# Shaping a nanobody against a putative site-specific DNA endonuclease

The starting design was a 121-residue nanobody that sat against a mostly helical patch of its target, a putative site-specific DNA endonuclease.

Target sequence: MNLNAQWIVGFVDGEGCFHIEMNPQPSMKMKCQILCSFVITQHIRDIQLLHAIKDYFGCGVVRRDKENIYCYRVRSFQHLRTIIIPFFEKHELKTKKHVDFLKFRKVILMMEKKLHLEKEGFERIQQIVLAGRKSNSKEFHENSGLDNKVDVSEERK

Starting nanobody: DVQLQESGGGSVQAGGSLTLSCTASGLGVSRNVMGWYRQAPGKERELIATITAGGLTFYKDSVQGRFIITRDNTGDNTKSTVTLQMNRLKPEDTAVYYCNTIHPDSDEETWGQGTRVTVSS

Predicted complex (target, then binder):
């Protein structure tokens, strides 16, 4: 299956996810690990599409998420910075997903500069993540943002 | 296991050119993203270029237009050769240059020993 950039953009507008997770990690200086990933989830009947997307980007993995659910995932900071970010900088998303991408990009660029290892930069990233959550739930009547952040753990080398 | 070996470093006057090479060996290495980093004296190691198996490239702004990363995947999935052509070199490019790859599944990093580049004004 041969994909092109415009098809990828359209598909990710509908099906892609730019994840930023902030997980308690007592061993880290900021007591929290920031994990970034790009994820596309599909039913197993469409697993060939996930492999085609993996082949297109030249990075990431296809993994089982649940019984009949598979995902394409990129979590390597280098691959996010050098493959995923530049692709969507050049080929702009069209829906609210573009806003998600811009927040993701900002966090990735701050982490590249190691700003997340200092209190001020870490708190800035935290506000970007929390503001996204409040925006999704702030339909005039409530504001309980992030309650639990999961994942993990120490950054690997 | 993956093994990386850089070569091609040396001394050159500003404005000159050098070509670095990285020979990678190991199971599945021809599918890996390959990268070049550099570390100037007293500075942190920085990413300067990457290339995917399919030939998609990335360059740090400071080297864009001057450095060209290319790759030779000859069909043997246990070998890959990556080349960094460095043109119009500046004294700021003086550093030890490292080849790198990251295992796509485990995120394990593999590094070469480094090759020194010195650019004199």
């Amino acid at each position: 299956m041969n994909l092109n950039a415009q098809w990828i953009v359209g598909f990710v507008d509908g099906e892609g996810c730019f994840h930023i997770e902030m997980n308690p990690q007592p061993s880290m200086k900021m007591k929290c690990q920031i994990l970034c990933s790009f994820v596309i989830t599909q039913h197993i009947r469409d697993i060939q599409l996930l492999h085609a997307i993996k082949d297109y980007f030249g990075c990431g993995v296809v993994r089982r998420d649940k019984e009949n659910i598979y995902c394409y995932r990129v979590r390597s900071f280098q691959h996010l910075r050098t493959i995923i970010i530049p692709f969507f900088e050049k080929h702009e998303l069209k829906t609210k997903k573009h806003v998600d991408f811009l927040k993701f990009r900002k966090v990735i660029l701050m982490m590249e500069k190691k700003l997340h290892l200092e209190k001020e930069g870490f708190e800035r990233i935290q506000q970007i993540v929390l503001a996204g959550r409040k925006s999704n739930s702030k339909e005039f009547h409530e504001n309980s943002g992030l309650d639990n952040k999961v994942d993990v753990s120490e950054e690997r080398k | 296991d993956v093994q990386l070996q850089e070569s091609g470093g040396g001394s050159v006057q500003a404005g000159g050119s050098l070509t670095l090479s990285c020979t990678a060996s190991g199971l599945g290495v021809s599918r890996n993203v390959m990268g070049w980093y550099r570390q100037a004296p007293g500075k942190e190691r920085e990413l300067i270029a990457t290339i995917t198996a399919g030939g998609l490239t990335f360059y740090k702004d400071s080297v864009q237009g001057r450095f060209i990363i290319t790759r030779d995947n000859t069909g043997d999935n246990t070998k890959s050769t990556v080349t960094l052509q460095m043109n119009r070199l500046k004294p700021e490019d003086t550093a030890v240059y490292y080849c790198n790859t990251i295992h796509p599944d485990s995120d394990e990093e593999t590094w070469g020993q480094g090759t020194r580049v010195t650019v004199s004004s």

Numbering is sequential along each chain and follows no antibody scheme. Every structure and outcome here was predicted by computer, and none was measured in an assay.

The target's Gln78 lay against the binder's Thr50 and Ile102 and hydrogen-bonded to its Tyr37 and Asn100. The binder's Val33 and Thr52 met target Ile83, while its Phe58 covered target Arg81, Thr82 and Pro86. In CDR3, Asp105 and Asp107 formed salt bridges with target Arg63 and Arg75, respectively.

Each variant was built from, and compared with, the best design so far, called the reference.

## 1. R31T/P104Y

The R31T/P104Y variant was predicted to bind far more loosely than the starting design, which remained the reference. Arg31 in CDR1 had only grazed target Gly58, and Pro104 in CDR3 had grazed target Gly60 and Val61. The variant could not be placed reliably, a result that such faint contacts did not explain.

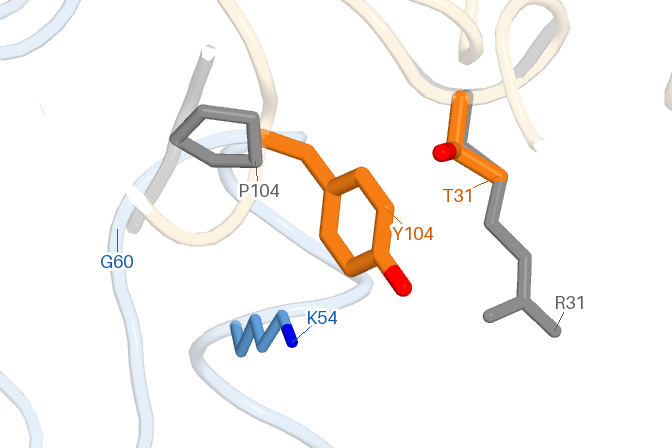
R31T/P104Y laid onto the earlier pose near target Lys54 and Gly60, with old side chains gray, new ones orange and target residues blue. The close-ups each come from a single predicted structure, whose polar contacts are dashed; the text follows the consensus of the predictions, so the two can differ.

## 2. G54N/I102Y

The binder with G54N/I102Y was expected to bind far more avidly and became the reference. In CDR2, Gly54 had made no lasting contact, whereas Asn54 lay against target Tyr56 and hydrogen-bonded to its backbone. In CDR3, Ile102 had touched target Gln78, but the longer, aromatic Tyr102 reached target Cys59 and His79. The pose shifted, bringing the binder's Val33, Leu47 and Leu56 against target Gly58, Gln78 and Ile83, respectively. This variant alone could not divide the credit between the swaps.

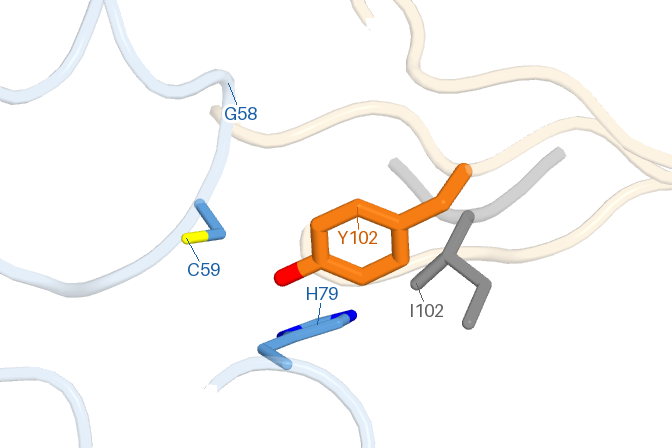
I102Y near target Gly58, Cys59 and His79, with the old binder laid onto the new pose.

## 3. L56I

In the L56I variant, the modelled interaction was strengthened, and the swap joined G54N/I102Y in the reference. Leu56 in CDR2 had rested on target Ile83, Pro86 and Phe87; isoleucine exchanged the Pro86 contact for target Phe57. Branching closer to the backbone may have suited this hydrophobic cluster better, although the binder's Val33 and Phe58 lost touch with target Ile83 and Pro86, respectively.

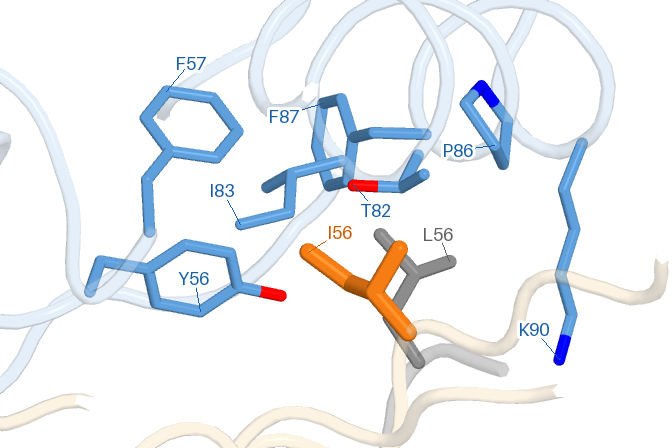
L56I among target Phe57, Ile83, Pro86 and Phe87.

## 4. T50Y/P104N

Next came T50Y/P104N, which greatly worsened predicted binding and was dropped. Thr50 in CDR2 had brushed target Thr82, and the binder's Pro104 had by now settled against target Gly58. No dependable pose emerged. A bulky tyrosine may have crowded the interface, but its effect was not separated from that of losing the proline.

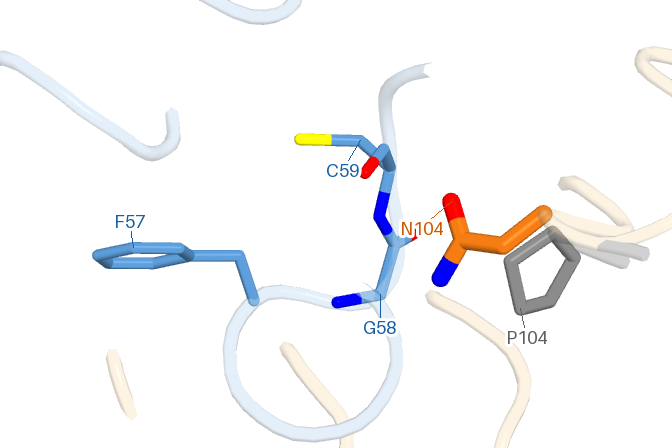
P104N laid onto the earlier pose near target Phe57, Gly58 and Cys59.

## 5. T57A

The T57A variant was computed to be a looser binder than the reference and was set aside. Threonine and alanine at this CDR2 position both skimmed target Thr82 and Pro86, so the contacts did not explain the loss. The branched threonine might have helped position its neighbours, Ile56 and Phe58.

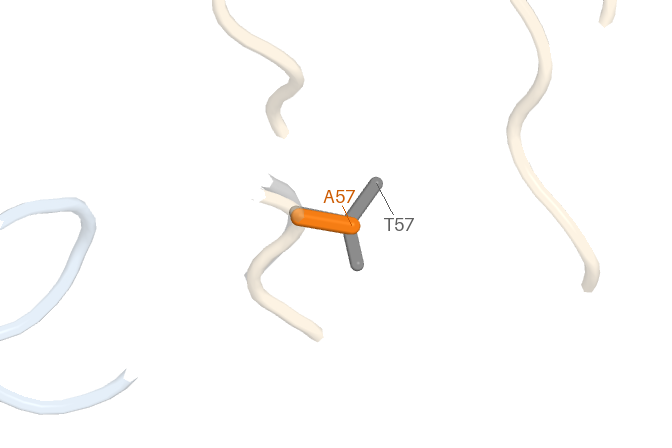
T57A, with no target residue close enough to be drawn.

## 6. T52F/Y102L

With T52F/Y102L, the binder was expected to hold the target far less avidly, and neither swap was kept. The binder's Thr52 had lain against target Ile83, and its Tyr102 against target Cys59 and His79. The variant had no trustworthy placement. Added bulk in CDR2, the missing ring in CDR3, or both could have been responsible.

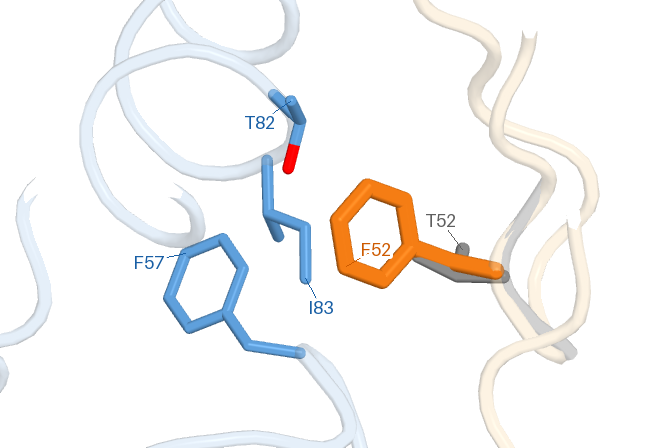
T52F laid onto the earlier pose near target Phe57, Thr82 and Ile83.

## 7. T52F/P104E

In the T52F/P104E variant, the predicted interaction was greatly weakened, and the reference stood. The swaps replaced side chains touching target Ile83 and Gly58, and left the pose uncertain. Both variants carrying Phe52 fared poorly, suggesting limited room there, although the glutamate could also have been repelled by target Asp55.

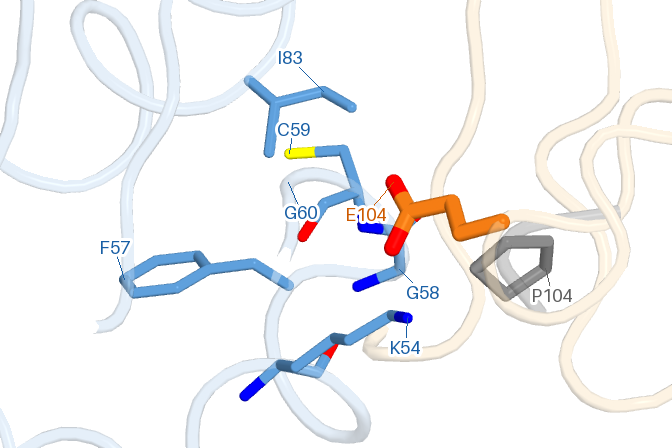
P104E laid onto the earlier pose near target Lys54, Gly58 and Cys59.

## 8. I56L/Y102V

The I56L/Y102V pair sharply worsened modelled binding and was discarded. In a shifted pose, the binder's Leu56 only grazed target Phe57, and its Val102 met target Gln78 instead of Cys59 and His79. A salt bridge that the reference had formed between its Arg31 and target Asp55 also disappeared. Leucine had already trailed isoleucine at position 56, so both swaps probably contributed.

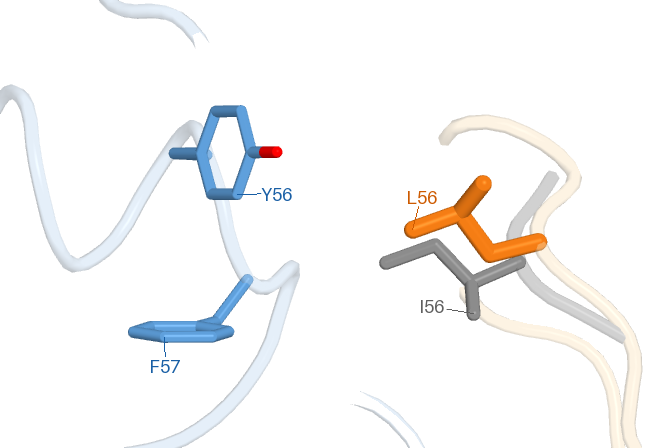
I56L near target Tyr56 and Phe57, with the old binder laid onto the new pose.

## 9. N54L/P104Q

The N54L/P104Q variant was predicted to be far looser than the reference and was not retained. The binder's Leu54 still touched target Tyr56, but its nonpolar side chain could not hydrogen-bond to that backbone. Its Gln104 lay against target Lys54 and Gly58 and gained a hydrogen bond to the backbone of target Cys59. Losing the asparagine's bond may have outweighed that gain, though removing the rigid proline could also have mattered.

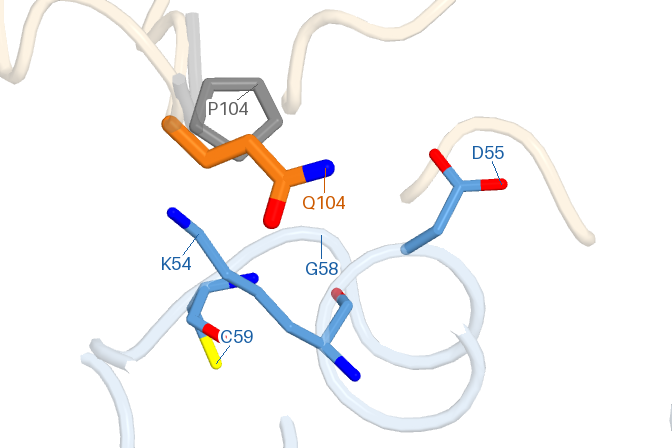
P104Q beside target Lys54, Asp55, Gly58 and Cys59.

## 10. R31W/I56K

The binder carrying R31W/I56K was expected to bind much less avidly, leaving the reference unchanged. It found no convincing pose. Tryptophan could not reproduce the salt bridge to target Asp55, and lysine brought a charge to the position facing target Phe57, Ile83 and Phe87. Either mismatch could have been costly.

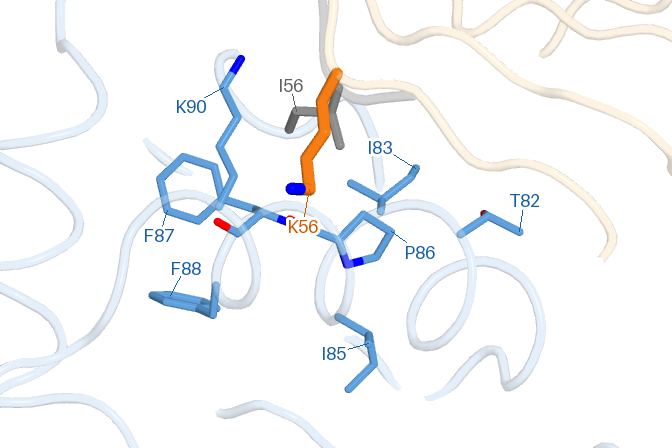
I56K laid onto the earlier pose near target Ile83, Pro86, Phe87 and Lys90.

## 11. I56K/Y102H

In the I56K/Y102H variant, the computed interaction was severely weakened, and both swaps were dropped. Lysine again replaced a side chain suited to the target's hydrophobic cluster, while histidine offered target Cys59 and His79 a smaller, more polar ring. The pose was unresolved, and neither swap could be blamed alone.

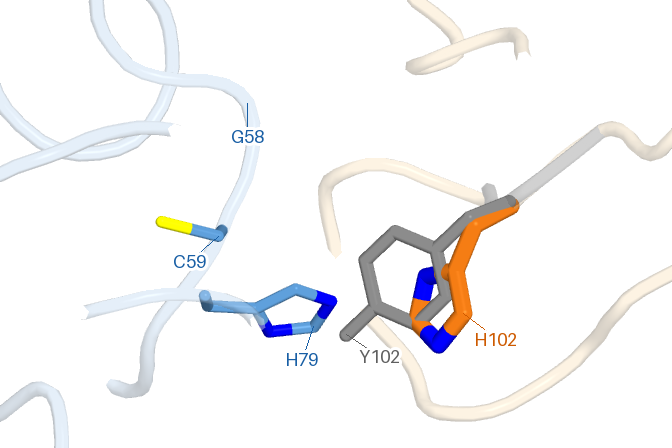
Y102H laid onto the earlier pose near target Gly58, Cys59 and His79.

## 12. R31S/Y102N

Next came R31S/Y102N, which made predicted binding much worse and was rejected. The binder's Ser31 lost the salt bridge to target Asp55 and found no stable partner. Its Asn102 touched target His79 and hydrogen-bonded to target Gln78, but no longer reached Cys59. The pose shifted, and the new hydrogen bond apparently could not repay the losses.

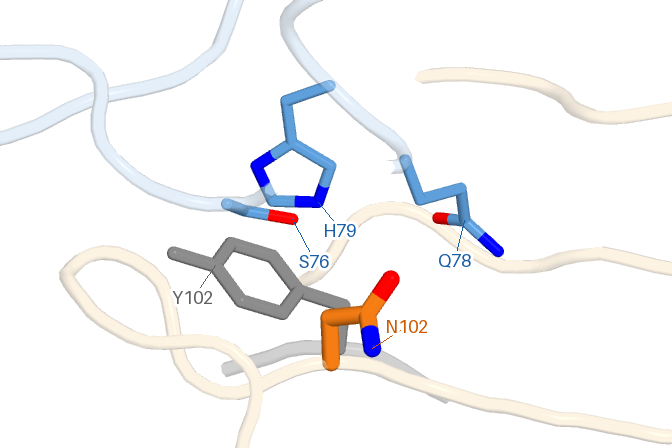
Y102N near target Ser76, Gln78 and His79, with the old binder laid onto the new pose.

## 13. N54G/Y102V

The N54G/Y102V variant was modelled as a far looser binder, so the reference stayed. Glycine gave up the hold on target Tyr56, and valine settled on target Gln78. As with the earlier valine variant, the binder shifted and its Arg31 parted from target Asp55, suggesting that position 102 influenced how the whole domain sat.

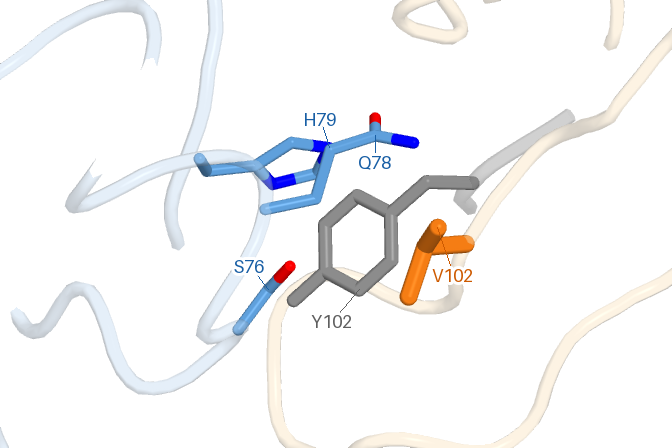
Y102V near target Ser76, Gln78 and His79, with the old binder laid onto the new pose.

## 14. F58P/P104N

With F58P/P104N, the binder was expected to bind far less avidly and was not carried forward. Phe58 in CDR2 had covered target Arg81 and Thr82, and Pro104 in CDR3 had touched target Gly58. No reliable pose remained. Proline at position 58 removed an aromatic surface and may have distorted the backbone, though the swap was not tested alone.

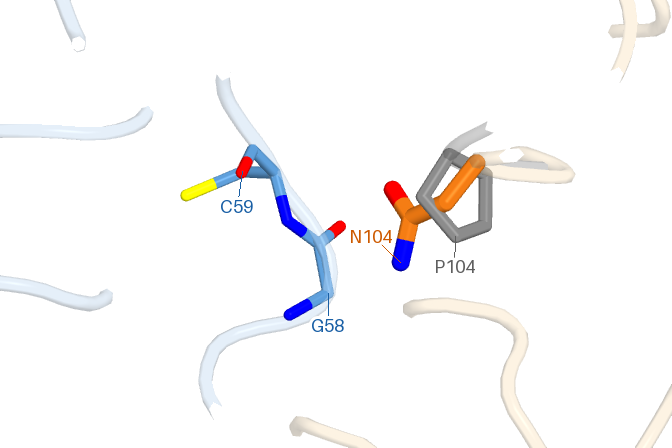
P104N laid onto the earlier pose near target Gly58 and Cys59.

## 15. P104A

In the P104A variant, the predicted interaction was roughly preserved, and the reference kept its proline. Alanine maintained the contact with target Gly58 and added target Cys59, while the binder's Val33 regained target Ile83. The proline ring therefore seemed dispensable, and earlier losses involving this position more likely arose from larger replacements or the accompanying swaps.

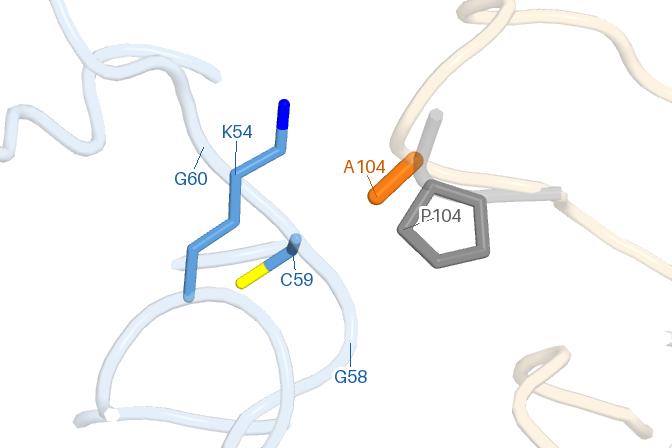
P104A beside target Lys54, Gly58, Cys59 and Gly60.

## 16. F58D/D105S

The F58D/D105S pair greatly worsened computed binding and was discarded. Serine removed a CDR3 negative charge close to target Asp55, which in principle could have helped, yet the variant had no credible pose. Losing the binder's Phe58 ring over target Arg81 and Thr82 was a plausible but unproven cause, even though aspartate could pair with arginine.

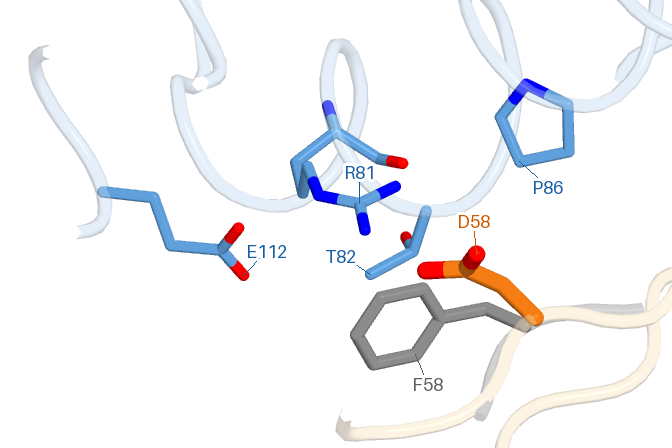
F58D laid onto the earlier pose near target Arg81, Thr82, Pro86 and Glu112.

## 17. Y102I

The Y102I variant was predicted to bind far more loosely, and the reference kept its tyrosine. Restoring the original isoleucine exchanged target Cys59 and His79 for Gln78. The pose shifted, separating the binder's Arg31, Val33 and Leu47 from target Asp55, Gly58 and Gln78, respectively. This single swap isolated the importance of Tyr102, which appeared to support contacts well beyond its own.

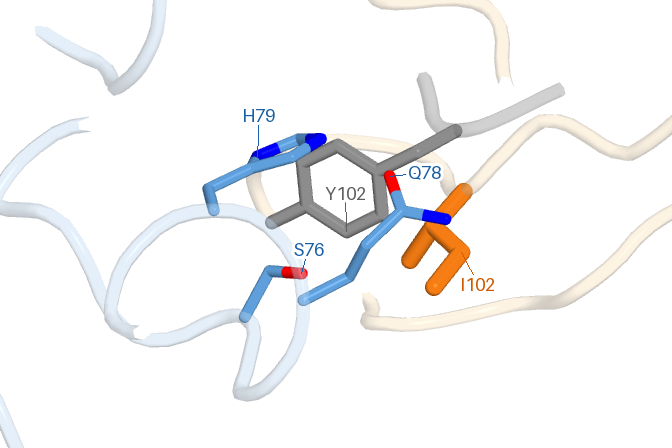
Y102I near target Ser76, Gln78 and His79, with the old binder laid onto the new pose.

## The final design and what the target favors

The best design was variant 3, carrying G54N/L56I/I102Y. It had a confidently modelled interface and was predicted to bind far better than the start.

Final sequence: DVQLQESGGGSVQAGGSLTLSCTASGLGVSRNVMGWYRQAPGKERELIATITANGITFYKDSVQGRFIITRDNTGDNTKSTVTLQMNRLKPEDTAVYYCNTYHPDSDEETWGQGTRVTVSS

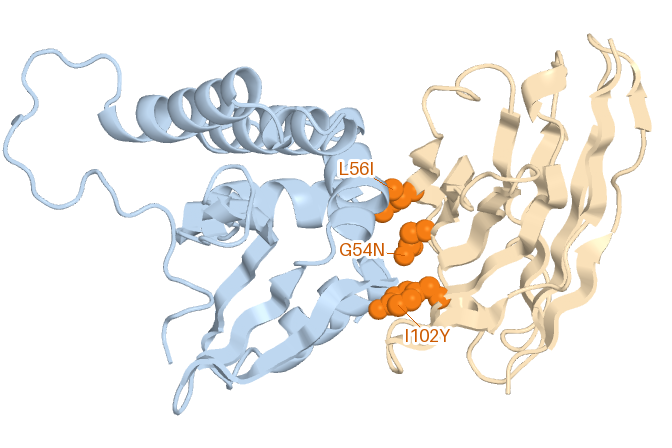
The final complex, with the target pale blue, the binder pale orange and the G54N/L56I/I102Y side chains as orange spheres.

The predictions most clearly favored tyrosine at binder position 102, against target Cys59 and His79. Single swaps also supported the binder's Ile56, in the hydrophobic cluster of target Phe57, Ile83 and Phe87, and threonine over alanine at position 57. Position 104 accepted either proline or alanine.

Paired swaps gave less certain support for four other binder residues: a hydrogen-bonding Asn54 at the backbone of target Tyr56, a positive Arg31 opposite target Asp55, a compact Thr52 beside target Ile83, and an aromatic Phe58 over target Arg81 and Thr82. The framework's Tyr37 and Leu47 held target Gln78 but were never varied.

Above all, the predictions favored avoiding smaller side chains at binder position 102. More tentatively, they argued against bulky rings at positions 50 and 52, a positive charge at 56 and loss of the ring at 58.